Target, a cystatin domain-containing protein from Nicotiana attenuata: MRIARSGTSITGSGMRARLGFDISVHPGASFMASIAQLRSYLKNPKEKQIYTELCNLVIGIFNSQNPKEYEFVEIVKVNASFAAGTWFYFTFQARDTDDAVKIFQALVWDGINGTRKVEFCRLKKFIK

Starting binder, a nanobody (VHH) of 116 residues: EVQLQASGGGLVQAGGSLRLSCAASRSLSDFVVMGWYRQAPGKQRELVASIDSEDETNYPDSVKGRFAISRDNAENTVYLQMNSLKPEDTAVYYCNTLLPNAKRFWGQGTQVTVSS

The two are predicted to dock like this:
Amino acid sequence: MRIARSGTSITGSGMRARLGFDISVHPGASFMASIAQLRSYLKNPKEKQIYTELCNLVIGIFNSQNPKEYEFVEIVKVNASFAAGTWFYFTFQARDTDDAVKIFQALVWDGINGTRKVEFCRLKKFIK
Amino acid sequence: EVQLQASGGGLVQAGGSLRLSCAASRSLSDFVVMGWYRQAPGKQRELVASIDSEDETNYPDSVKGRFAISRDNAENTVYLQMNSLKPEDTAVYYCNTLLPNAKRFWGQGTQVTVSS
């Protein structure tokens, strides 16, 4: 499985990844029209469990690459682009060992054949 | 299911070296990341080394330059080479793996004791 390192941009994807997390501020962009915010998991526990598993995979990889450990707290937002699998743009909360809650962004591929790839995971600064 | 067998611990004098081994019950290519952690009495478990499927390694500053993680895919074994050991490195050392389904598996610990 290919894994994006914390704080490291993977080839050619940095601007698209940023836009995919924040599609509400870029109306009319053609590639943004293929990315949609998902809300169905709020009423579907099985769907939410799958997204929580993916976020836990992300934070598990992040913790193995960084000295500070984080524990997943909750999903903030899920955007997706559909193909022969799904590109998920997860925004989620995780708590560090000092009990501080931080916001993470991750781009994750979930293929129909069970293949999963975390393209990157990055820590955002505290959001008011 | 994954079984991990850690070995190679022991007593060593400060400044010495030791190599830990972690044998896995299945192919290392099944794992997202493999790592070594340690826990001293009264302290929280901490990461000391990790290696992913692309051979990218990570170390905390406390061991960087002294410890080296590596793997042997043919033997399904991950190694931790520990050099320039200090009494502060005294701990139980654990290996672990992370699978694509976010499950994590731990080996039994192996004791490392560094005497001054």

The modelled site centred on a helical stretch of the target comprising Glu53, Asn56, Leu57, Gly60, Ile61, Asn63, Ser64 and Gln65. Around it lay the strand residue Arg116 and the loop residues Met1, Arg2, Asn66, Pro67, Glu69 and Thr97. Numbering ran sequentially along each chain and followed no antibody scheme.

Structures and outcomes alike were computed, and no assay decided any comparison. Each variant carried replacements in the binder's complementarity-determining regions (CDRs) and was compared with its parent, the best design up to that point. The starting nanobody could not be placed reliably on the target.

## Variant 1: S53N

The CDR2 replacement S53N increased predicted affinity. The binder now adopted a defined position on the target, yet its new Asn53 made no consistent contact there. Asparagine offers more hydrogen-bonding options than serine and can influence loop conformation, but the contacts did not explain the gain. This variant became the parent.

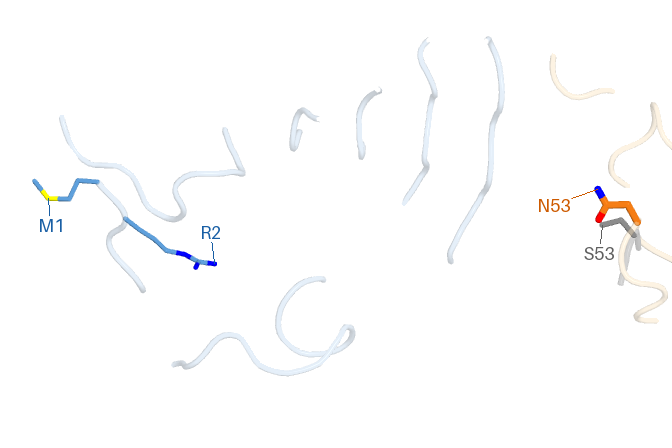
Close-up of S53N, with the old side chain in gray, the new one in orange, and target residues Met1 and Arg2 in blue. In every panel, a dashed line is a polar contact in that particular model; only those that persist from model to model count as bonds in the text.

## Variant 2: L98I

With L98I in CDR3, predicted affinity was far lower. The parent's Leu98 lay against target Leu57, Gly60 and Ile61, a hydrophobic patch where glycine left room on the helix surface. With isoleucine, no reliable complex was obtained. The two side chains are isomers, so the patch probably required a particular shape, which branching next to the backbone did not provide. Leu98 was retained.

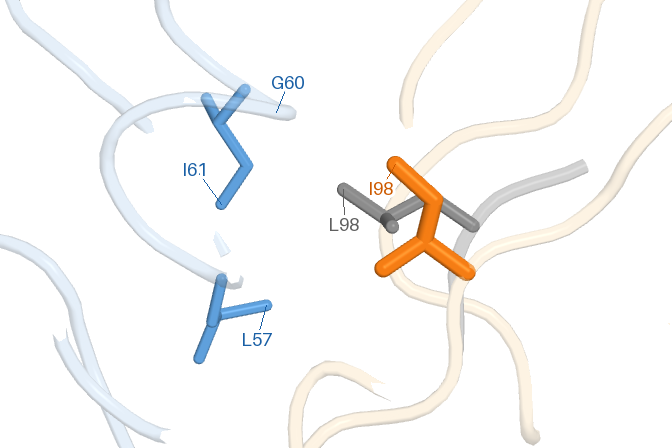
The L98I replacement beside target Leu57, Gly60 and Ile61.

## Variant 3: N58Y

N58Y, in CDR2, was predicted to improve binding. Binder Asn58 had rested against target Gln65, whereas Tyr58 reached both Gln65 and Asn66, where the helix gave way to a loop. A broad aromatic ring can lie along amide side chains, and this wider coverage plausibly accounted for the gain. Tyr58 was carried forward with Asn53.

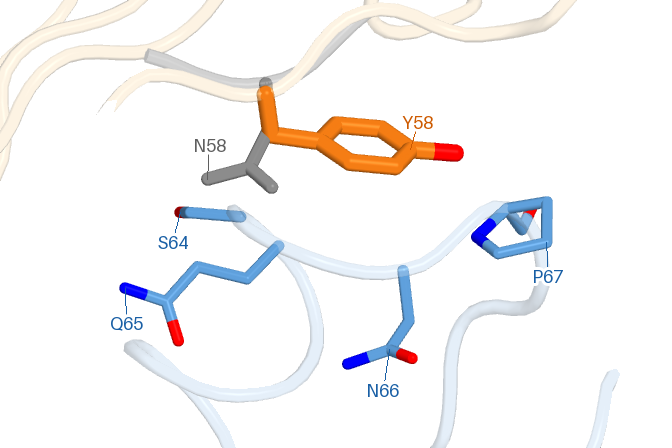
N58Y shown with target Ser64, Gln65, Asn66 and Pro67.

## Variant 4: L98M and N101Y

The CDR3 pair L98M and N101Y greatly underperformed the parent in silico. Beforehand, binder Leu98 had occupied the hydrophobic patch, and Asn101 had only grazed target Glu53 and Arg116. Afterwards, the binder's placement was too uncertain to assign contacts. Flexible methionine may have fitted the patch poorly, or tyrosine may have been too bulky, but the effects could not be separated. Neither replacement was kept.

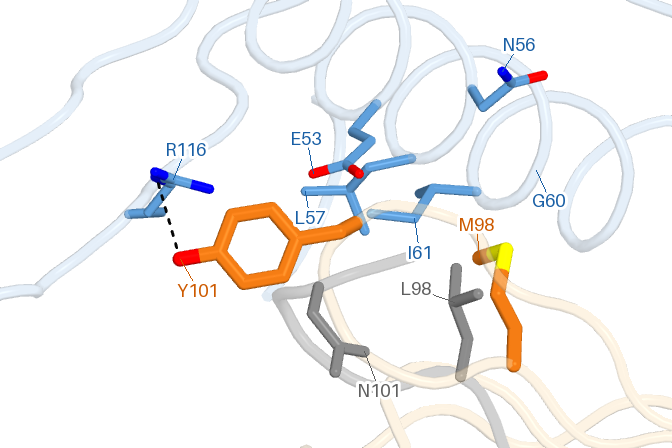
L98M and N101Y among target Glu53, Asn56, Leu57, Gly60, Ile61 and Arg116.

## Variant 5: A102H

Predicted affinity decreased sharply with A102H in CDR3. The small Ala102 of the binder had sat against target Asn56 and Leu57, and the histidine variant yielded no dependable arrangement of the two chains. A likely reading was that the loop passed too close to the helix to admit an imidazole ring. The parent was unchanged.

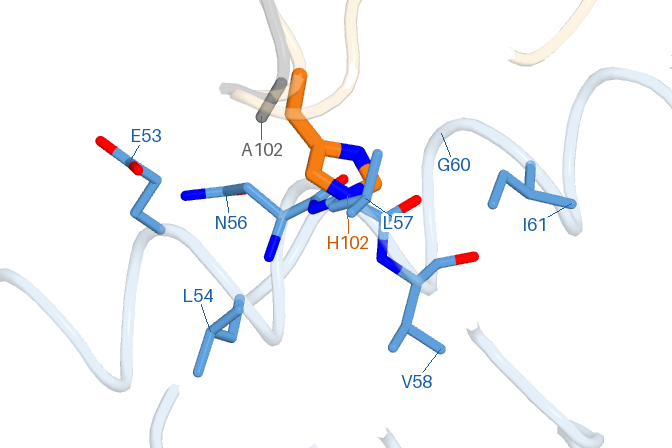
The A102H variant laid onto the earlier design's pose, near target Glu53, Asn56, Leu57 and Gly60.

## Variant 6: V32I and R104K

Combining V32I in CDR1 with R104K in CDR3 left predicted affinity about the same. Binder Ile32 met target Ile61 as valine had. Binder Arg104 had formed hydrogen bonds to target Ser64 and the backbone of Gly60, whereas Lys104 found no lasting partner. Either those bonds contributed little or the larger isoleucine offset their loss. The parent kept Val32 and Arg104.

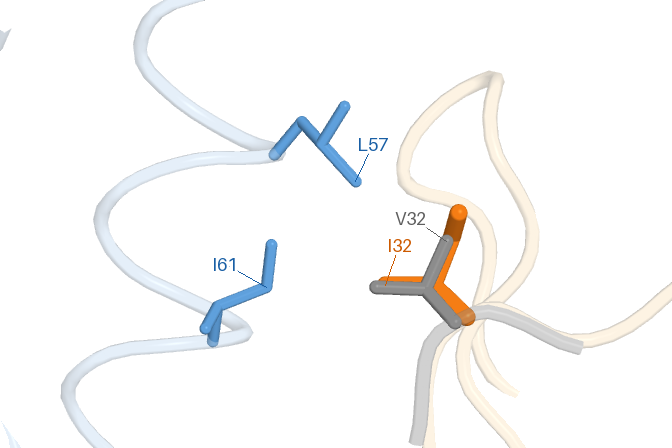
The V32I replacement next to target Leu57 and Ile61.

## Variant 7: E54D

E54D, in CDR2, made no appreciable difference to predicted affinity. Binder Glu54 had only brushed target Lys117, and the shorter aspartate, although equally charged, made no persistent contact. The position appeared peripheral, and the replacement was not adopted.

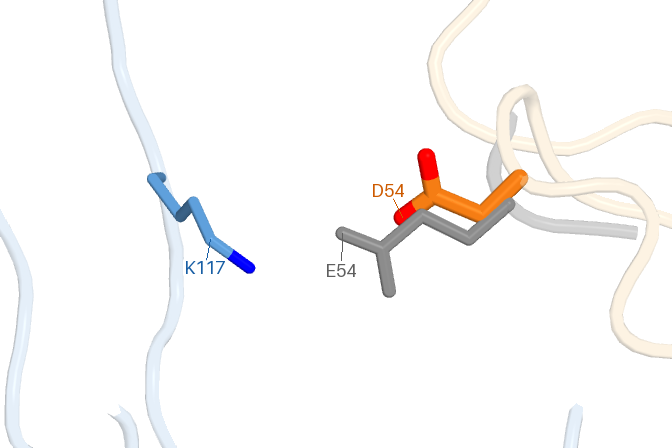
E54D shown with target Lys117.

## Variant 8: V32F and P100M

Together, V32F in CDR1 and P100M in CDR3 were predicted to impair binding severely. Binder Val32 had contacted target Ile61, while Phe32 extended to Leu57 and Val118 as well. Met100 preserved the backbone hydrogen bond that Pro100 had made to target Arg116. The contacts therefore did not explain the loss. Crowding by the phenyl ring or an altered CDR3 conformation was possible, but neither replacement was tested alone, and both were discarded.

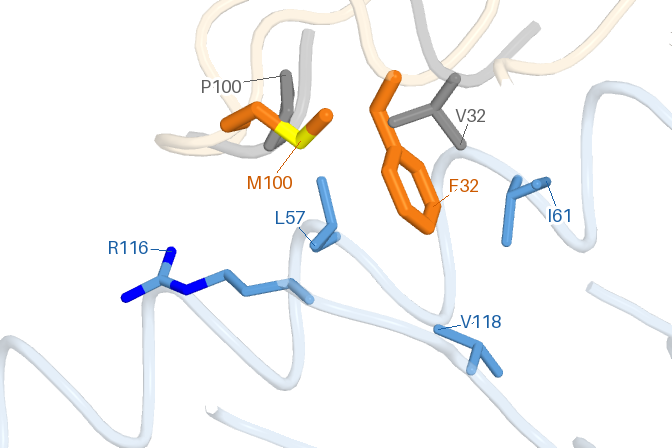
V32F and P100M with target Leu57, Ile61, Arg116 and Val118.

## Variant 9: Y58R

Predicted affinity was lower after the CDR2 replacement Y58R. Binder Arg58 still lay against target Gln65 but lacked tyrosine's contact with Asn66, and binder Ser50 no longer met target Ser64. A flexible, charged chain seemed a poor substitute for a flat ring on this uncharged polar surface, with effects that reached nearby packing. Tyr58 stayed.

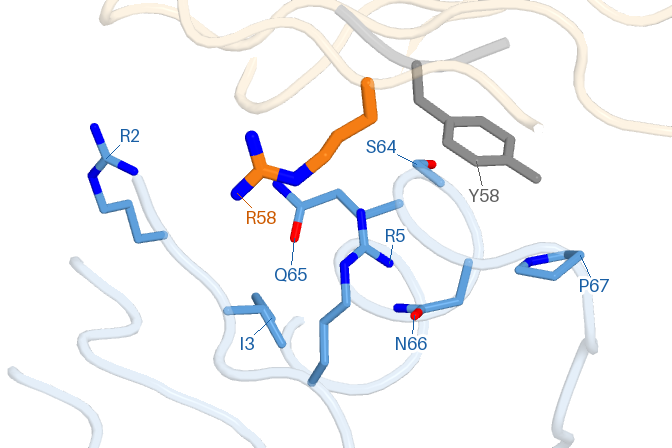
Y58R amid target Arg2, Ile3, Arg5 and the stretch from Ser64 to Pro67.

## Variant 10: P100T and A102G

The variant carrying P100T and A102G, both in CDR3, outperformed the parent in silico. Binder Thr100 maintained the backbone hydrogen bond to target Arg116. Where Ala102 had pressed against target Asn56 and Leu57, Gly102 only skimmed these residues and Glu53.

The interface also changed further away. Binder Arg104 exchanged its hydrogen bonds to target Gly60 and Ser64 for a salt bridge with Glu69, and the binder's framework residue Gln44 gained a hydrogen bond and packing with target Thr97. Removing a rigid proline and a methyl group may have let the nanobody settle differently, although neither replacement could be credited alone. Both entered the new parent.

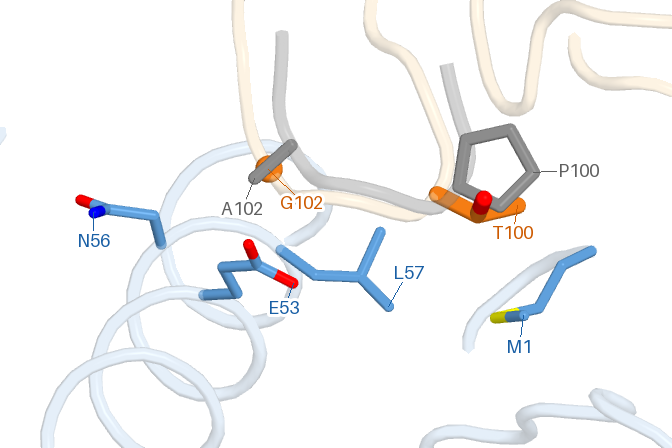
A102G and P100T shown with target Met1, Glu53, Asn56 and Leu57.

## Variant 11: L98I and R104K

Pairing L98I with R104K in CDR3 decreased predicted affinity. Binder Ile98 touched target Gly60 but lost leucine's contacts with Leu57 and Ile61. Lys104 did not sustain the salt bridge to target Glu69, which paired with binder Arg45 instead. The reduced packing agreed with the earlier result for L98I alone, although the lysine may also have contributed now that Arg104 had a different role. The parent was retained.

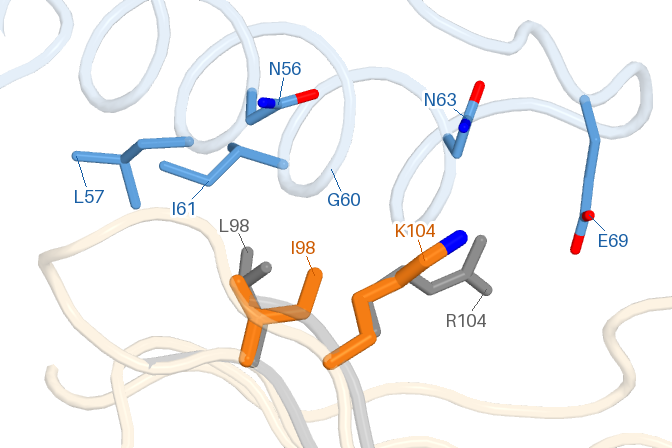
L98I and R104K beside target Asn56, Leu57, Gly60, Ile61, Asn63 and Glu69.

## Variant 12: Y58K and T100V

A variant with Y58K in CDR2 and T100V in CDR3 underperformed in silico. Like arginine before it, binder Lys58 contacted target Gln65 but not Asn66. Val100 kept the backbone hydrogen bond to target Arg116 and added packing against that residue. The resemblance to Y58R pointed to the missing ring, but a cost from removing threonine's hydroxyl could not be excluded. Neither change was carried forward.

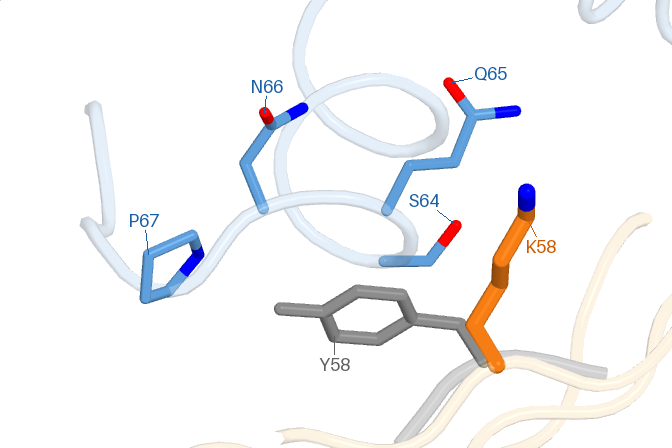
The Y58K replacement near target Ser64, Gln65, Asn66 and Pro67.

## Variant 13: G102L

G102L, in CDR3, produced a large decrease in predicted affinity. Binder Gly102 had made only glancing contact with target Glu53, Asn56 and Leu57, and with leucine the nanobody could no longer be positioned with confidence. As with histidine, lack of room was the probable cause, which suggested that glycine's light contact did not signal a cavity to fill. Gly102 remained.

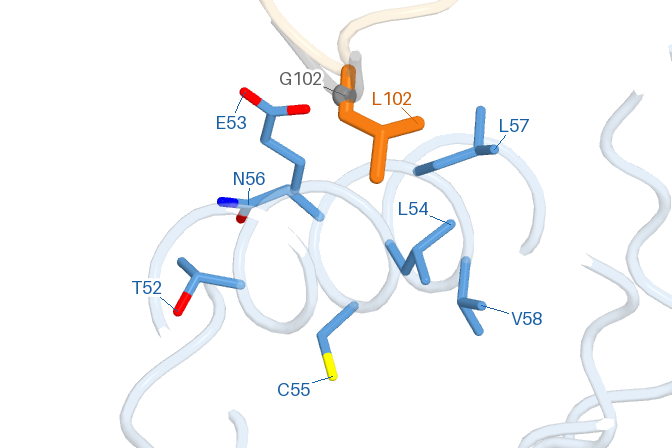
The G102L variant superimposed on the earlier design's pose, with target residues Thr52 to Val58.

## Variant 14: E56W

Predicted affinity was essentially unchanged by E56W in CDR2. Both Glu56 and Trp56 of the binder leaned on target Arg2. Arginine can associate with a carboxylate or an aromatic face, so one modest interaction may have replaced another at a position with space to spare. The parent kept Glu56.

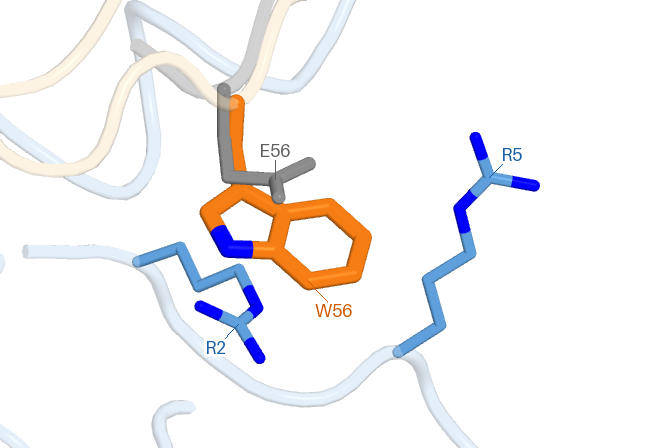
E56W alongside target Arg2 and Arg5.

## Variant 15: G102D

The CDR3 replacement G102D was predicted to impair binding greatly. Glycine's close approach to target Glu53, Asn56 and Leu57 gave way to a complex with no trustworthy geometry. Repulsion between the aspartate and target Glu53 may have contributed, but uncharged leucine had fared similarly, making size the simpler shared explanation. The variant was set aside.

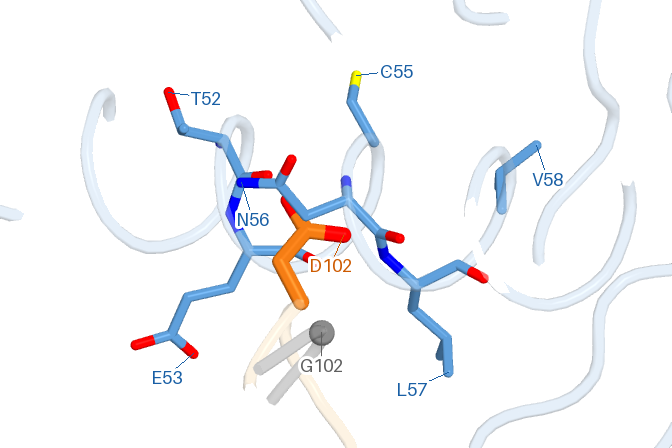
The G102D variant overlaid on the earlier design's pose, near target Glu53, Asn56 and Leu57.

## Variant 16: G102S

With G102S in CDR3, predicted affinity was lower, though less drastically than with leucine or aspartate. Binder Ser102 sat against target Asn56 and Leu57, as alanine once had. Binder Gln44 lost its contacts with target Thr97, and Arg104 lost its salt bridge to target Glu69. A new salt bridge between binder Glu56 and target Arg2 evidently did not compensate.

Because this single replacement removed the contacts gained in variant 10, it supported the inference that they depended on the absence of a side chain at position 102. Glycine was retained.

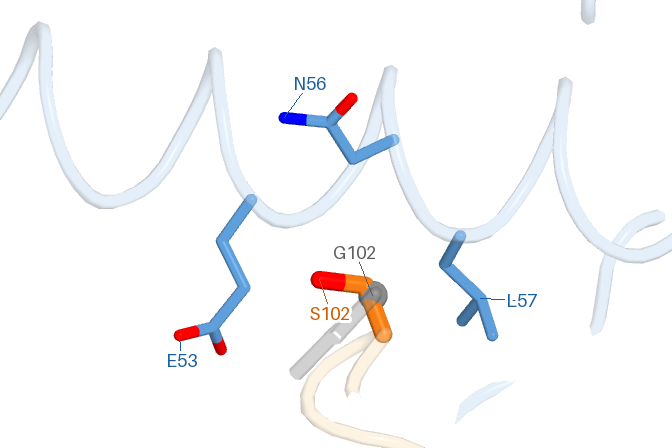
G102S next to target Glu53, Asn56 and Leu57.

## Variant 17: T57A

T57A, in CDR2, performed on a par with the parent in silico. Neither threonine nor alanine at this binder position engaged the target consistently, so trimming the side chain apparently removed nothing the interface used. The replacement was not kept.

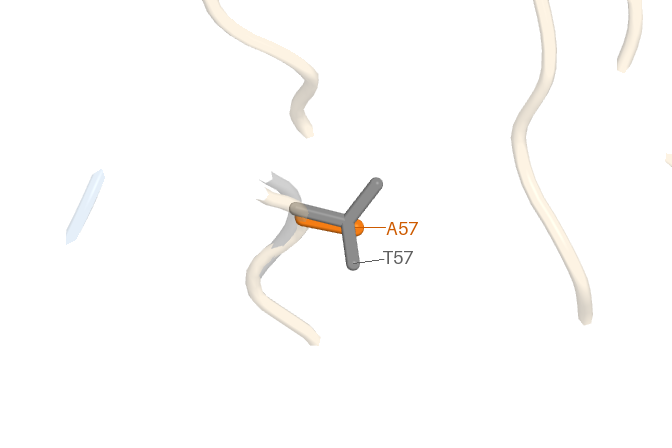
The T57A replacement, with no target residue close enough to be drawn.

## The resulting design

The best design overall was variant 10, which carried S53N, N58Y, P100T and A102G. Its predicted affinity was far higher than that of the starting nanobody, and its interface was modelled with confidence.

Final sequence: EVQLQASGGGLVQAGGSLRLSCAASRSLSDFVVMGWYRQAPGKQRELVASIDNEDETYYPDSVKGRFAISRDNAENTVYLQMNSLKPEDTAVYYCNTLLTNGKRFWGQGTQVTVSS

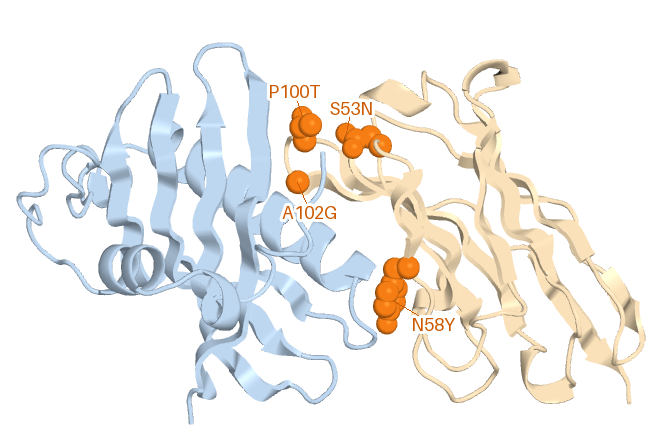
The whole final complex, with the target in pale blue, the binder in pale orange, and side chains that differ from the start as orange spheres.

In this complex, binder Leu98 covered target Leu57, Gly60 and Ile61, while binder Val32 met target Met1, Leu57 and Ile61. Binder Val33, Leu47 and Ser50 gathered around target Ser64, with Ser50 hydrogen-bonded to its backbone. At the target's N-terminus, Arg2 formed a salt bridge with binder Asp52 and contacted binder Glu56, and the Met1 backbone formed a hydrogen bond with binder Asn53, a bond not evident when that residue was introduced. Binder Asn101 rested on target Glu53.

The predictions favored a binder with leucine at 98 for the hydrophobic patch, tyrosine at 58 to span target Gln65 and Asn66, and glycine at 102 where CDR3 passed the helix. They also favored asparagine at 53. Threonine at 100 accompanied a gain, although every residue tried there made the backbone bond to target Arg116. A small branched aliphatic residue suited position 32, and Arg104 and Gln44 supplied polar links to target Glu69 and Thr97, respectively. Positions 54, 56 and 57 tolerated the replacements tried.

The predictions disfavored isoleucine at 98, a basic side chain in place of Tyr58, and any tested replacement of Gly102, particularly by residues larger than serine. They also disfavored the pairs L98M with N101Y and V32F with P100M. Overall, the modelled site rewarded a close fit along the helix more than added bulk.